User: The target is a phage tail assembly protein from Paraburkholderia.

Target sequence: MNDFDEEAKKEDPPAELPSEKTIVLRKPITIGAGADQVVYSEITLNEPSVDQIEKFIKKLKGTNEIDAMRYFVALVSGVLPSVIGQMGARDWNDAQEYLQAFFPKSGSPAIGNM

Starting binder: QASAAERLLRRLAPSLSDDFIDELEEILRELEERENDEEEEDDDDDDDDRLEREMRRNAIQFIRRILRALLEAARRLRNSDDDDD

Structure prediction before any mutation:
Amino acid sequence: MNDFDEEAKKEDPPAELPSEKTIVLRKPITIGAGADQVVYSEITLNEPSVDQIEKFIKKLKGTNEIDAMRYFVALVSGVLPSVIGQMGARDWNDAQEYLQAFFPKSGSPAIGNM
Amino acid sequence: QASAAERLLRRLAPSLSDDFIDELEEILRELEERENDEEEEDDDDDDDDRLEREMRRNAIQFIRRILRALLEAARRLRNSDDDDD
């Protein structure tokens, strides 16, 4: 039982930012055909690591926004980018919202301008 | 309560270089340029074109959020008067 406020804050946060999140796909993703077919019914995202963010920035510089985002989601899920590219729009939005929460907005004054 | 961005930026501090900061700023400039080009198009296009532009806009906003968080931390580390020895 610790006296420091840091542990009290751990019990206080909204706690919607776990270190991993499983997204149950509304539209399962099928890869391949025949005997090698693989079906994804869910995707598990993990908190981004420093290495993954660096790779994401490098990808962004070499391609575009959409390809970089797909690659980033693939990095944090351990699932190939081709699978991530087949996610439905709602499932994709859920993934983006989770990952986005790890990067706070640059303060309130930055809304819409900075 | 430390955000993931703050934790990641602390780990990135030894790797932050002028080249890395310049890369981030260059990417932000490109994103702003693309937003301006998007503004020149009226939103009278087909629904399919509108959906594609909306997805790109959302991606740009997300990426800007990441880049701004990284730049603020990098500036703090570079301009903090060496308080973080």

Model: All structures and binding outcomes here are computed predictions, not measurements.

User: What does R64->H/L70->H do to the binder?

Model: Binder R64 has no stable partner, and L70 grazes target I53 and I57. The pair is predicted to diminish binding greatly, so the start remains the incumbent. No reliable complex emerges; polar histidine may suit those isoleucines poorly.

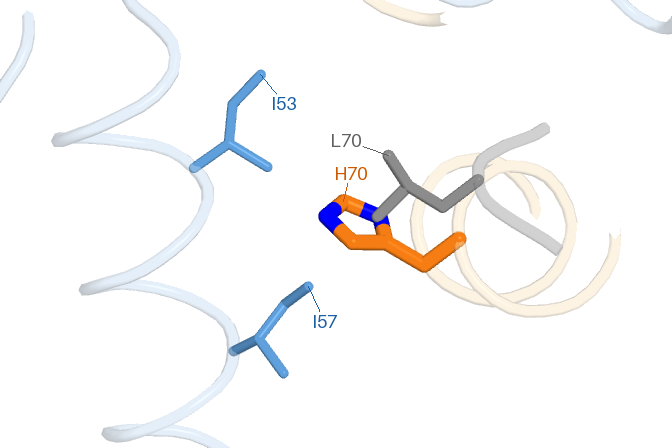
L70->H near target I53 and I57, with the old side chain gray, the new orange and target residues blue. Each close-up shows one of several predicted models, with close polar atoms joined by dashes; the description keeps to bonds found in a majority of the models.

User: And A59->K/A69->I?

Model: Binder A59 rests against target E65, while A69 skims target P104 and S106. This mutant is computed to be unfavorable. Its placement is uncertain, though either larger side chain might crowd the interface.

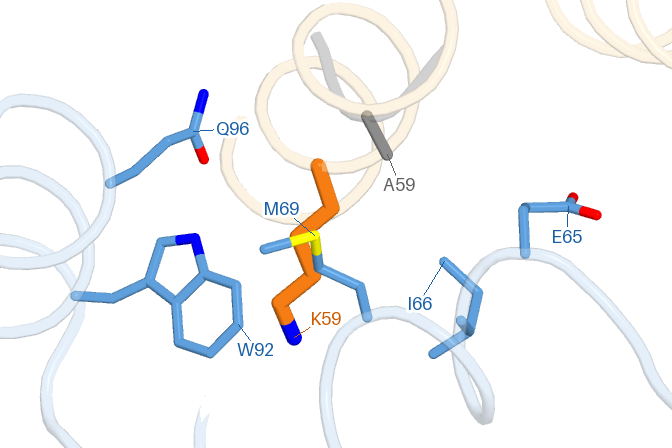
A59->K near target E65, I66 and M69.

User: What about A4->F/I63->G?

Model: Binder A4 meets target F102, and I63 meets target F56, L60, E65 and M69. Predicted binding is essentially unchanged, and the incumbent stays. The phenylalanine adds target E47, while glycine only brushes F56 and L60, so a gain may offset a loss.

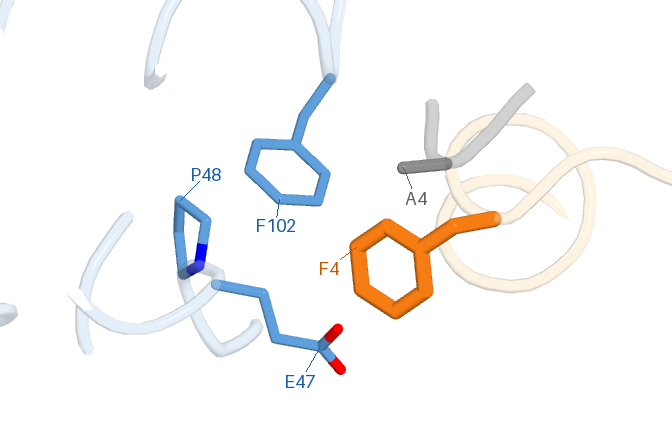
A4->F near target E47 and F102, with the old binder overlaid on the new pose.

User: How does A5->F/R34->H/I63->Y/L70->M fare?

Model: Binder A5 shares a backbone hydrogen bond with target F102, R34 salt-bridges target E65, and I63 and L70 sit as before. These changes are predicted to impair binding severely. No dependable pose results, so crowding by the new rings is only a guess.

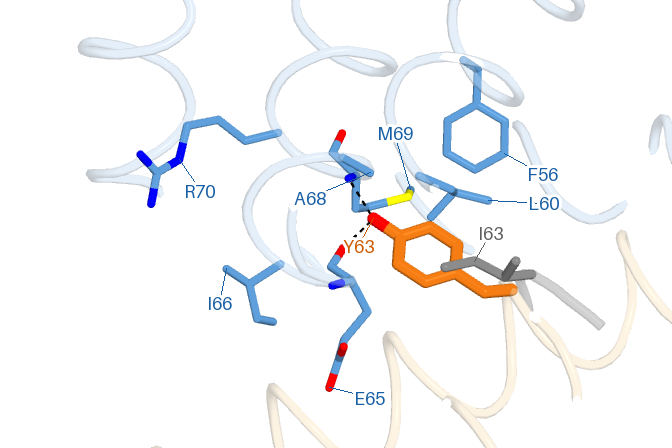
I63->Y among target F56, L60, E65 and M69.

User: And I66->M/R68->K?

Model: In the binder's third helix, I66 contacts target F56 and F103, and R68 grazes target S106. The pair is predicted to improve binding and becomes the incumbent. Methionine keeps both rings and adds target F72, while the lysine has no lasting contact. A flexible chain may fit this aromatic cluster better, though neither change is tested alone.

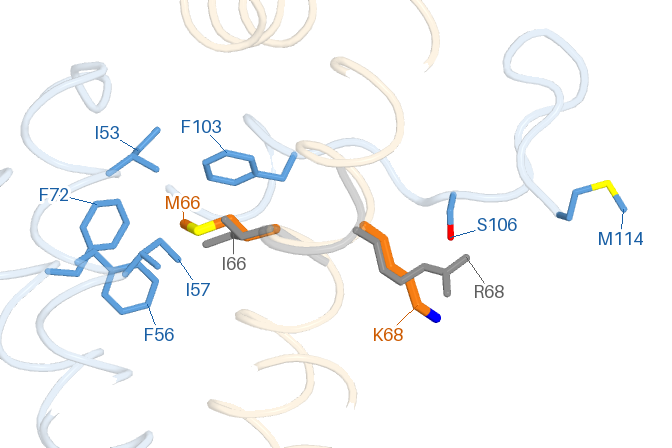
I66->M/R68->K with target F56, F72, F103 and S106.

User: What comes of A5->P/E6->Q/M55->F/A59->V?

Model: Binder A5 touches target F102 and P104, E6 has no steady partner, M55 skims target I66, and A59 meets target E65 and M69. Computed to be favorable, all four carry forward. On the target, proline adds L17, glutamine hydrogen-bonds to N113 and the A110 backbone, phenylalanine covers I66 and W92, and valine adds I66. The broader interface plausibly helps.

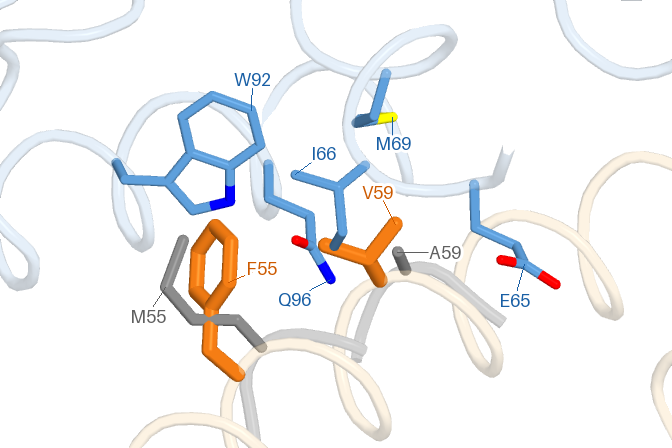
M55->F/A59->V with target E65, I66, M69 and W92.

User: And L12->F/E23->K/F62->M/L67->V?

Model: Binder L12 contacts target V50 and I53, and F62 nestles among target M69, F72, Q96, L99, Q100 and F103. Binder E23 and L67 graze target K61 and I57, respectively. The mutant is predicted to diminish binding sharply. The binder shifts, with position 12 losing target I53 and position 62 losing both aromatic partners, suggesting poorer hydrophobic fit.

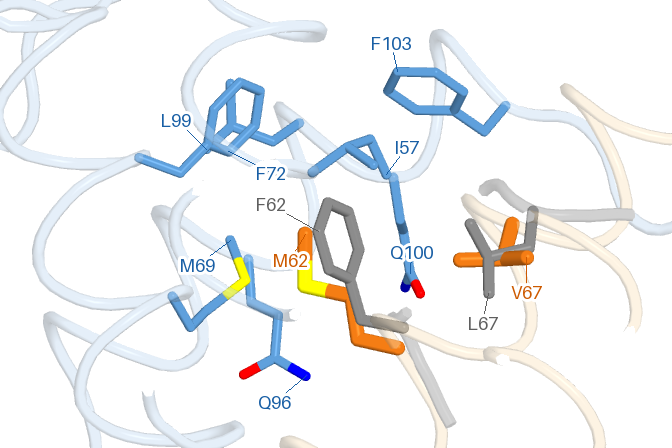
F62->M/L67->V with target I57, M69, F72 and F103.

User: What about R11->D/L12->M/S15->P/F62->Y?

Model: Binder R11 salt-bridges target E47, S15 hydrogen-bonds to target E54, and L12 and F62 sit as just described. This set is computed to be highly unfavorable. The pose moves, both polar links vanish, and tyrosine retains only target Q100. Aspartate probably suits the acidic neighborhood poorly, and proline may distort the first helix.

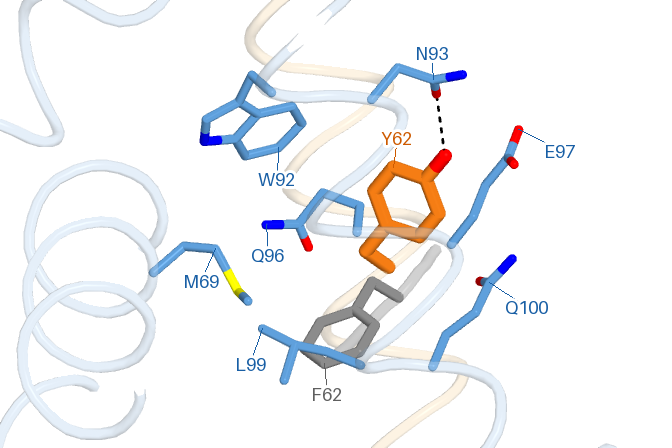
F62->Y near target M69, Q96, L99 and Q100.

User: How about L9->M/L12->Y/L31->R/R56->V?

Model: Binder L9 brushes target F103, P104 and I111, and L12 meets target V50 and I53. Binder L31 touches target E65, which binder R56 salt-bridges. Together the changes are predicted to impair binding greatly. The new arginine takes over that bridge, but the binder shifts and tyrosine misses target I53, perhaps fitting less well than leucine.

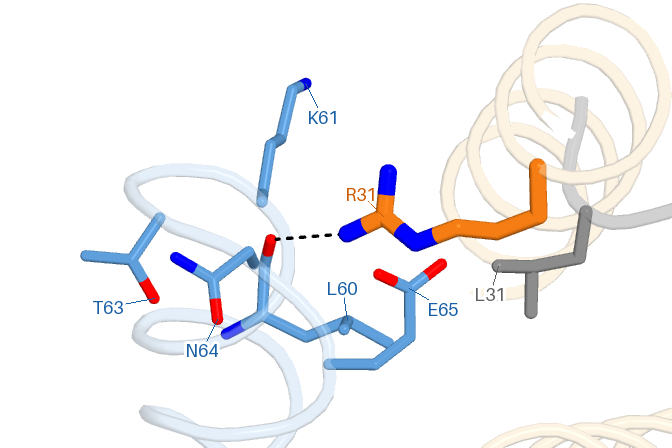
L31->R near target L60, K61 and E65.

User: And S15->K/F55->G/F62->L/R65->I?

Model: Binder S15 bonds to target E54, F55 covers target I66 and W92, F62 fills its pocket, and R65 contacts target Q100, F103 and K105. The combination is computed to be very unfavorable. Glycine loses both partners, leucine misses target F72, L99 and F103, and hydrogen bonds to target E54 and the F103 backbone disappear. Any of these losses could matter.

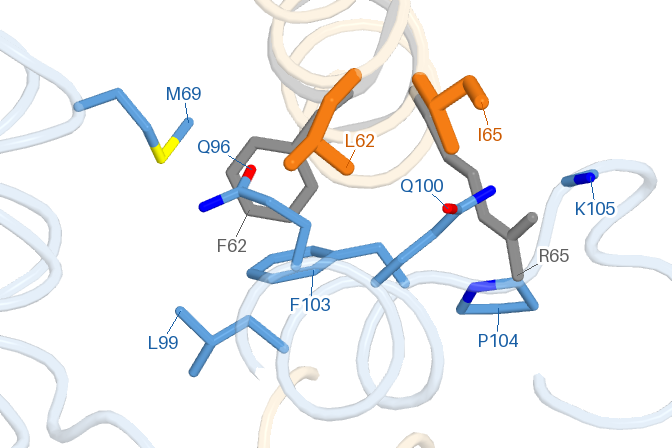
F62->L/R65->I with target M69, Q100, F103 and K105.

User: What does F20->L/R76->V do?

Model: Binder F20 lies against target E54 and I57, and R76 against target I111. This pair is predicted to boost binding, making a new incumbent. Both replacements touch only lightly, which does not explain the gain. It may come from binder L9, R10 and E72 settling against target I111, M114 and S106, respectively.

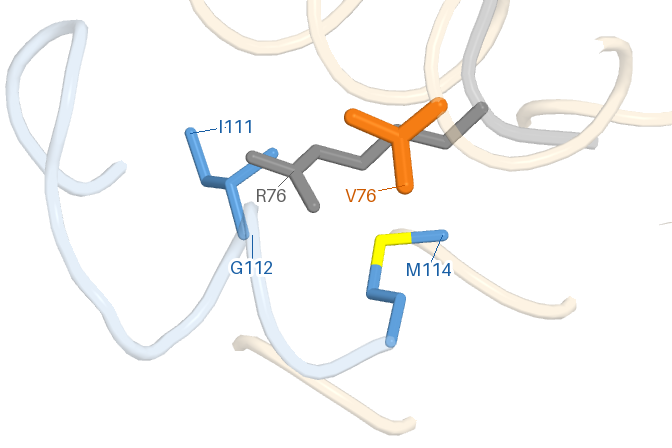
R76->V near target I111, G112 and M114.

User: And I27->Y/A69->Y?

Model: Binder I27 contacts target L60, and A69 contacts target F103. The tyrosines are predicted to diminish binding substantially. The first adds a hydrogen bond to target E65, and the second reaches target P104 and I111. However, binder L9 loses I111, and binder E72 loses hydrogen bonds to target S106 and G107, so added bulk may displace useful contacts.

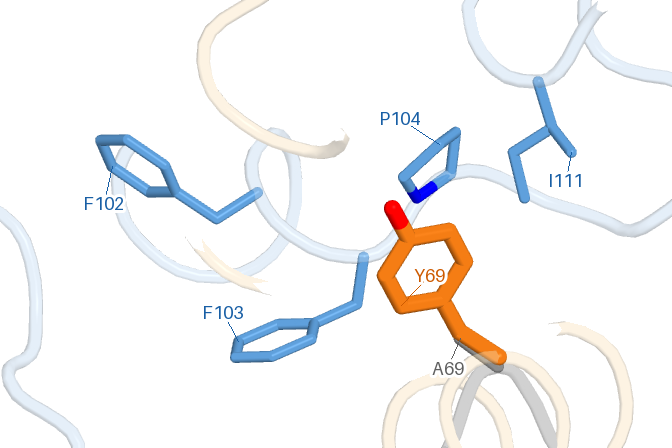
A69->Y beside target F103, P104 and I111.

User: How does R10->L/R11->Y fare?

Model: Binder R10 leans on target M114, and R11 skims target V50. The pair is predicted to impair binding. Both contacts persist, and binder L9 and L77 also reach M114, so the contacts leave this unexplained.

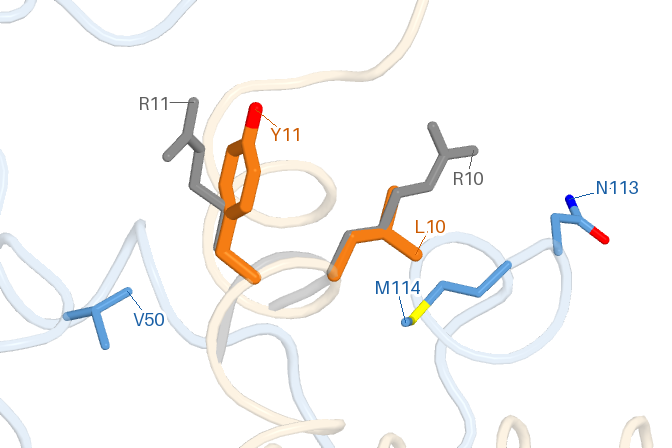
R10->L/R11->Y with target V50, N113 and M114.

User: What about L12->I/E23->K/I27->V/I63->L?

Model: Binder L12 meets target V50 and I53, E23 salt-bridges target K61, I27 touches target L60, and I63 touches target F56, L60 and E65. The mutant is computed to be unfavorable. Positions 12 and 27 keep their partners, but position 63 loses L60. The new lysine faces positively charged K61, so repulsion probably contributes.

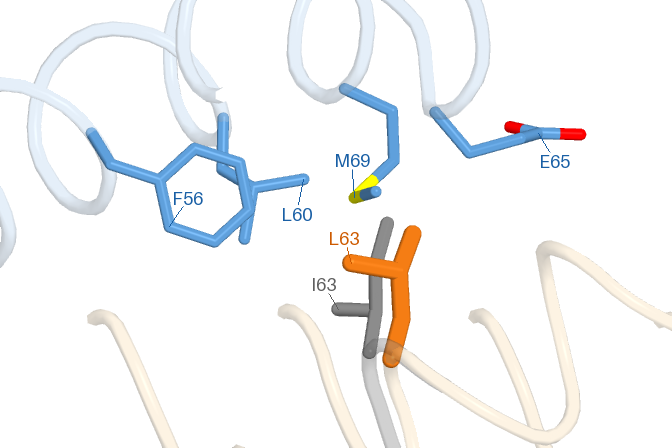
I63->L among target F56, L60, E65 and M69.

User: And L8->I/F62->Y?

Model: Binder L8 contacts target I53, F102 and F103, while F62 occupies the pocket containing target F72 and F103. These changes are predicted to impair binding severely. Isoleucine trades I53 and F103 for target E47. Tyrosine hydrogen-bonds to the target L99 backbone but loses both rings, a bond that seems insufficient to repay the lost packing.

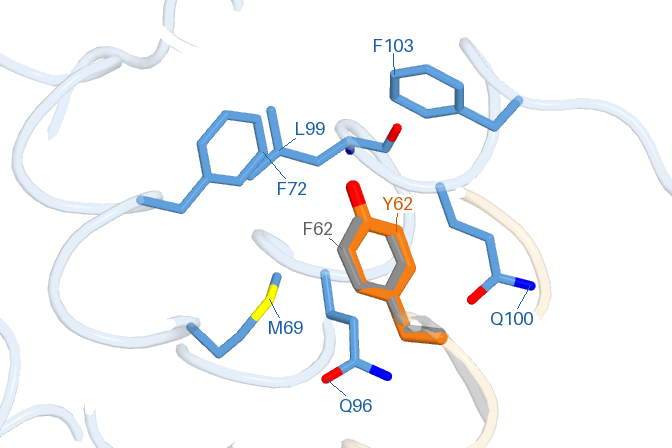
F62->Y among target M69, F72, L99 and F103.

User: What comes of I27->L/L67->F?

Model: Binder I27 touches target L60, and L67 has no steady partner. The pair is predicted to boost binding and becomes the incumbent. Leucine adds target K61, and phenylalanine spans target F56, I57 and L60. Covering this hydrophobic patch likely helps, though the two effects cannot be separated.

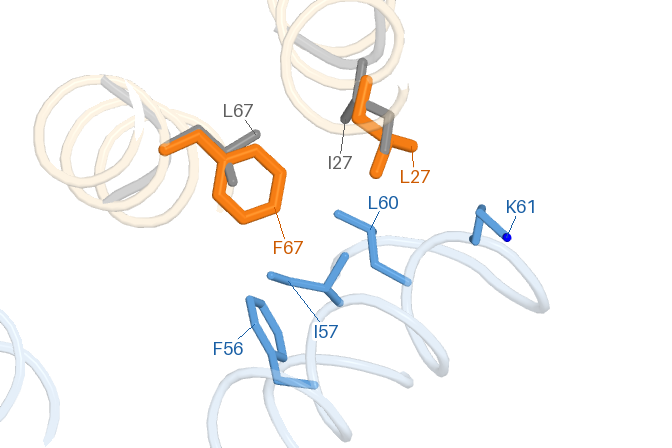
I27->L/L67->F with target F56, I57, L60 and K61.

User: Which design is best overall?

Model: The incumbent, carrying A5->P/E6->Q/F20->L/I27->L/M55->F/A59->V/I66->M/L67->F/R68->K/R76->V. Together these changes are predicted to improve binding greatly over the start.

Final binder: QASAPQRLLRRLAPSLSDDLIDELEELLRELEERENDEEEEDDDDDDDDRLEREFRRNVIQFIRRMFKALLEAARVLRNSDDDDD

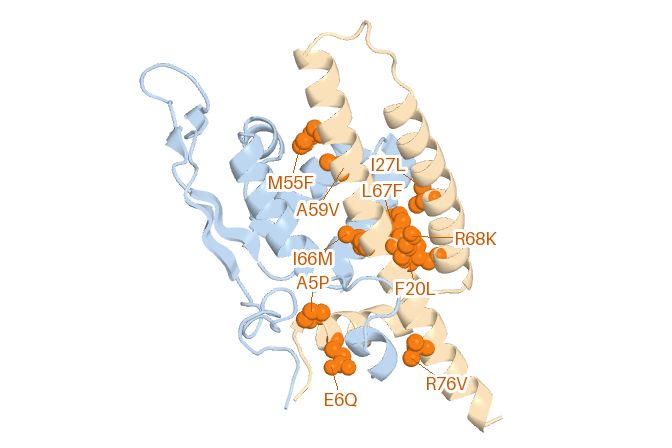
The final complex, with the target pale blue, the binder pale orange and changed side chains as orange spheres.

User: What does this target want from a binder?

Model: The predictions favor broad, closely fitted hydrophobic contact, although grouped changes make individual preferences inferences. On the binder's third helix, that means phenylalanine at 62 and flexible methionine at 66 against target F72 and F103. It also means phenylalanine at 55 against target I66 and W92, valine at 59 nearby, and phenylalanine at 67 over target F56, I57 and L60. Binder leucines at 8, 12 and 27 and proline at 5 extend that surface.

Around it, they favor complementary polar groups: binder Q6 and R65 bonding to the target backbone, S15 to target E54, and binder R11, E23 and R34 pairing with target E47, K61 and E65, respectively.

They disfavor mutants that replace binder F62 or L12, enlarge binder A69, or put lysine at 23 opposite target K61. Extra contacts appear to be of little use when they cost the existing fit.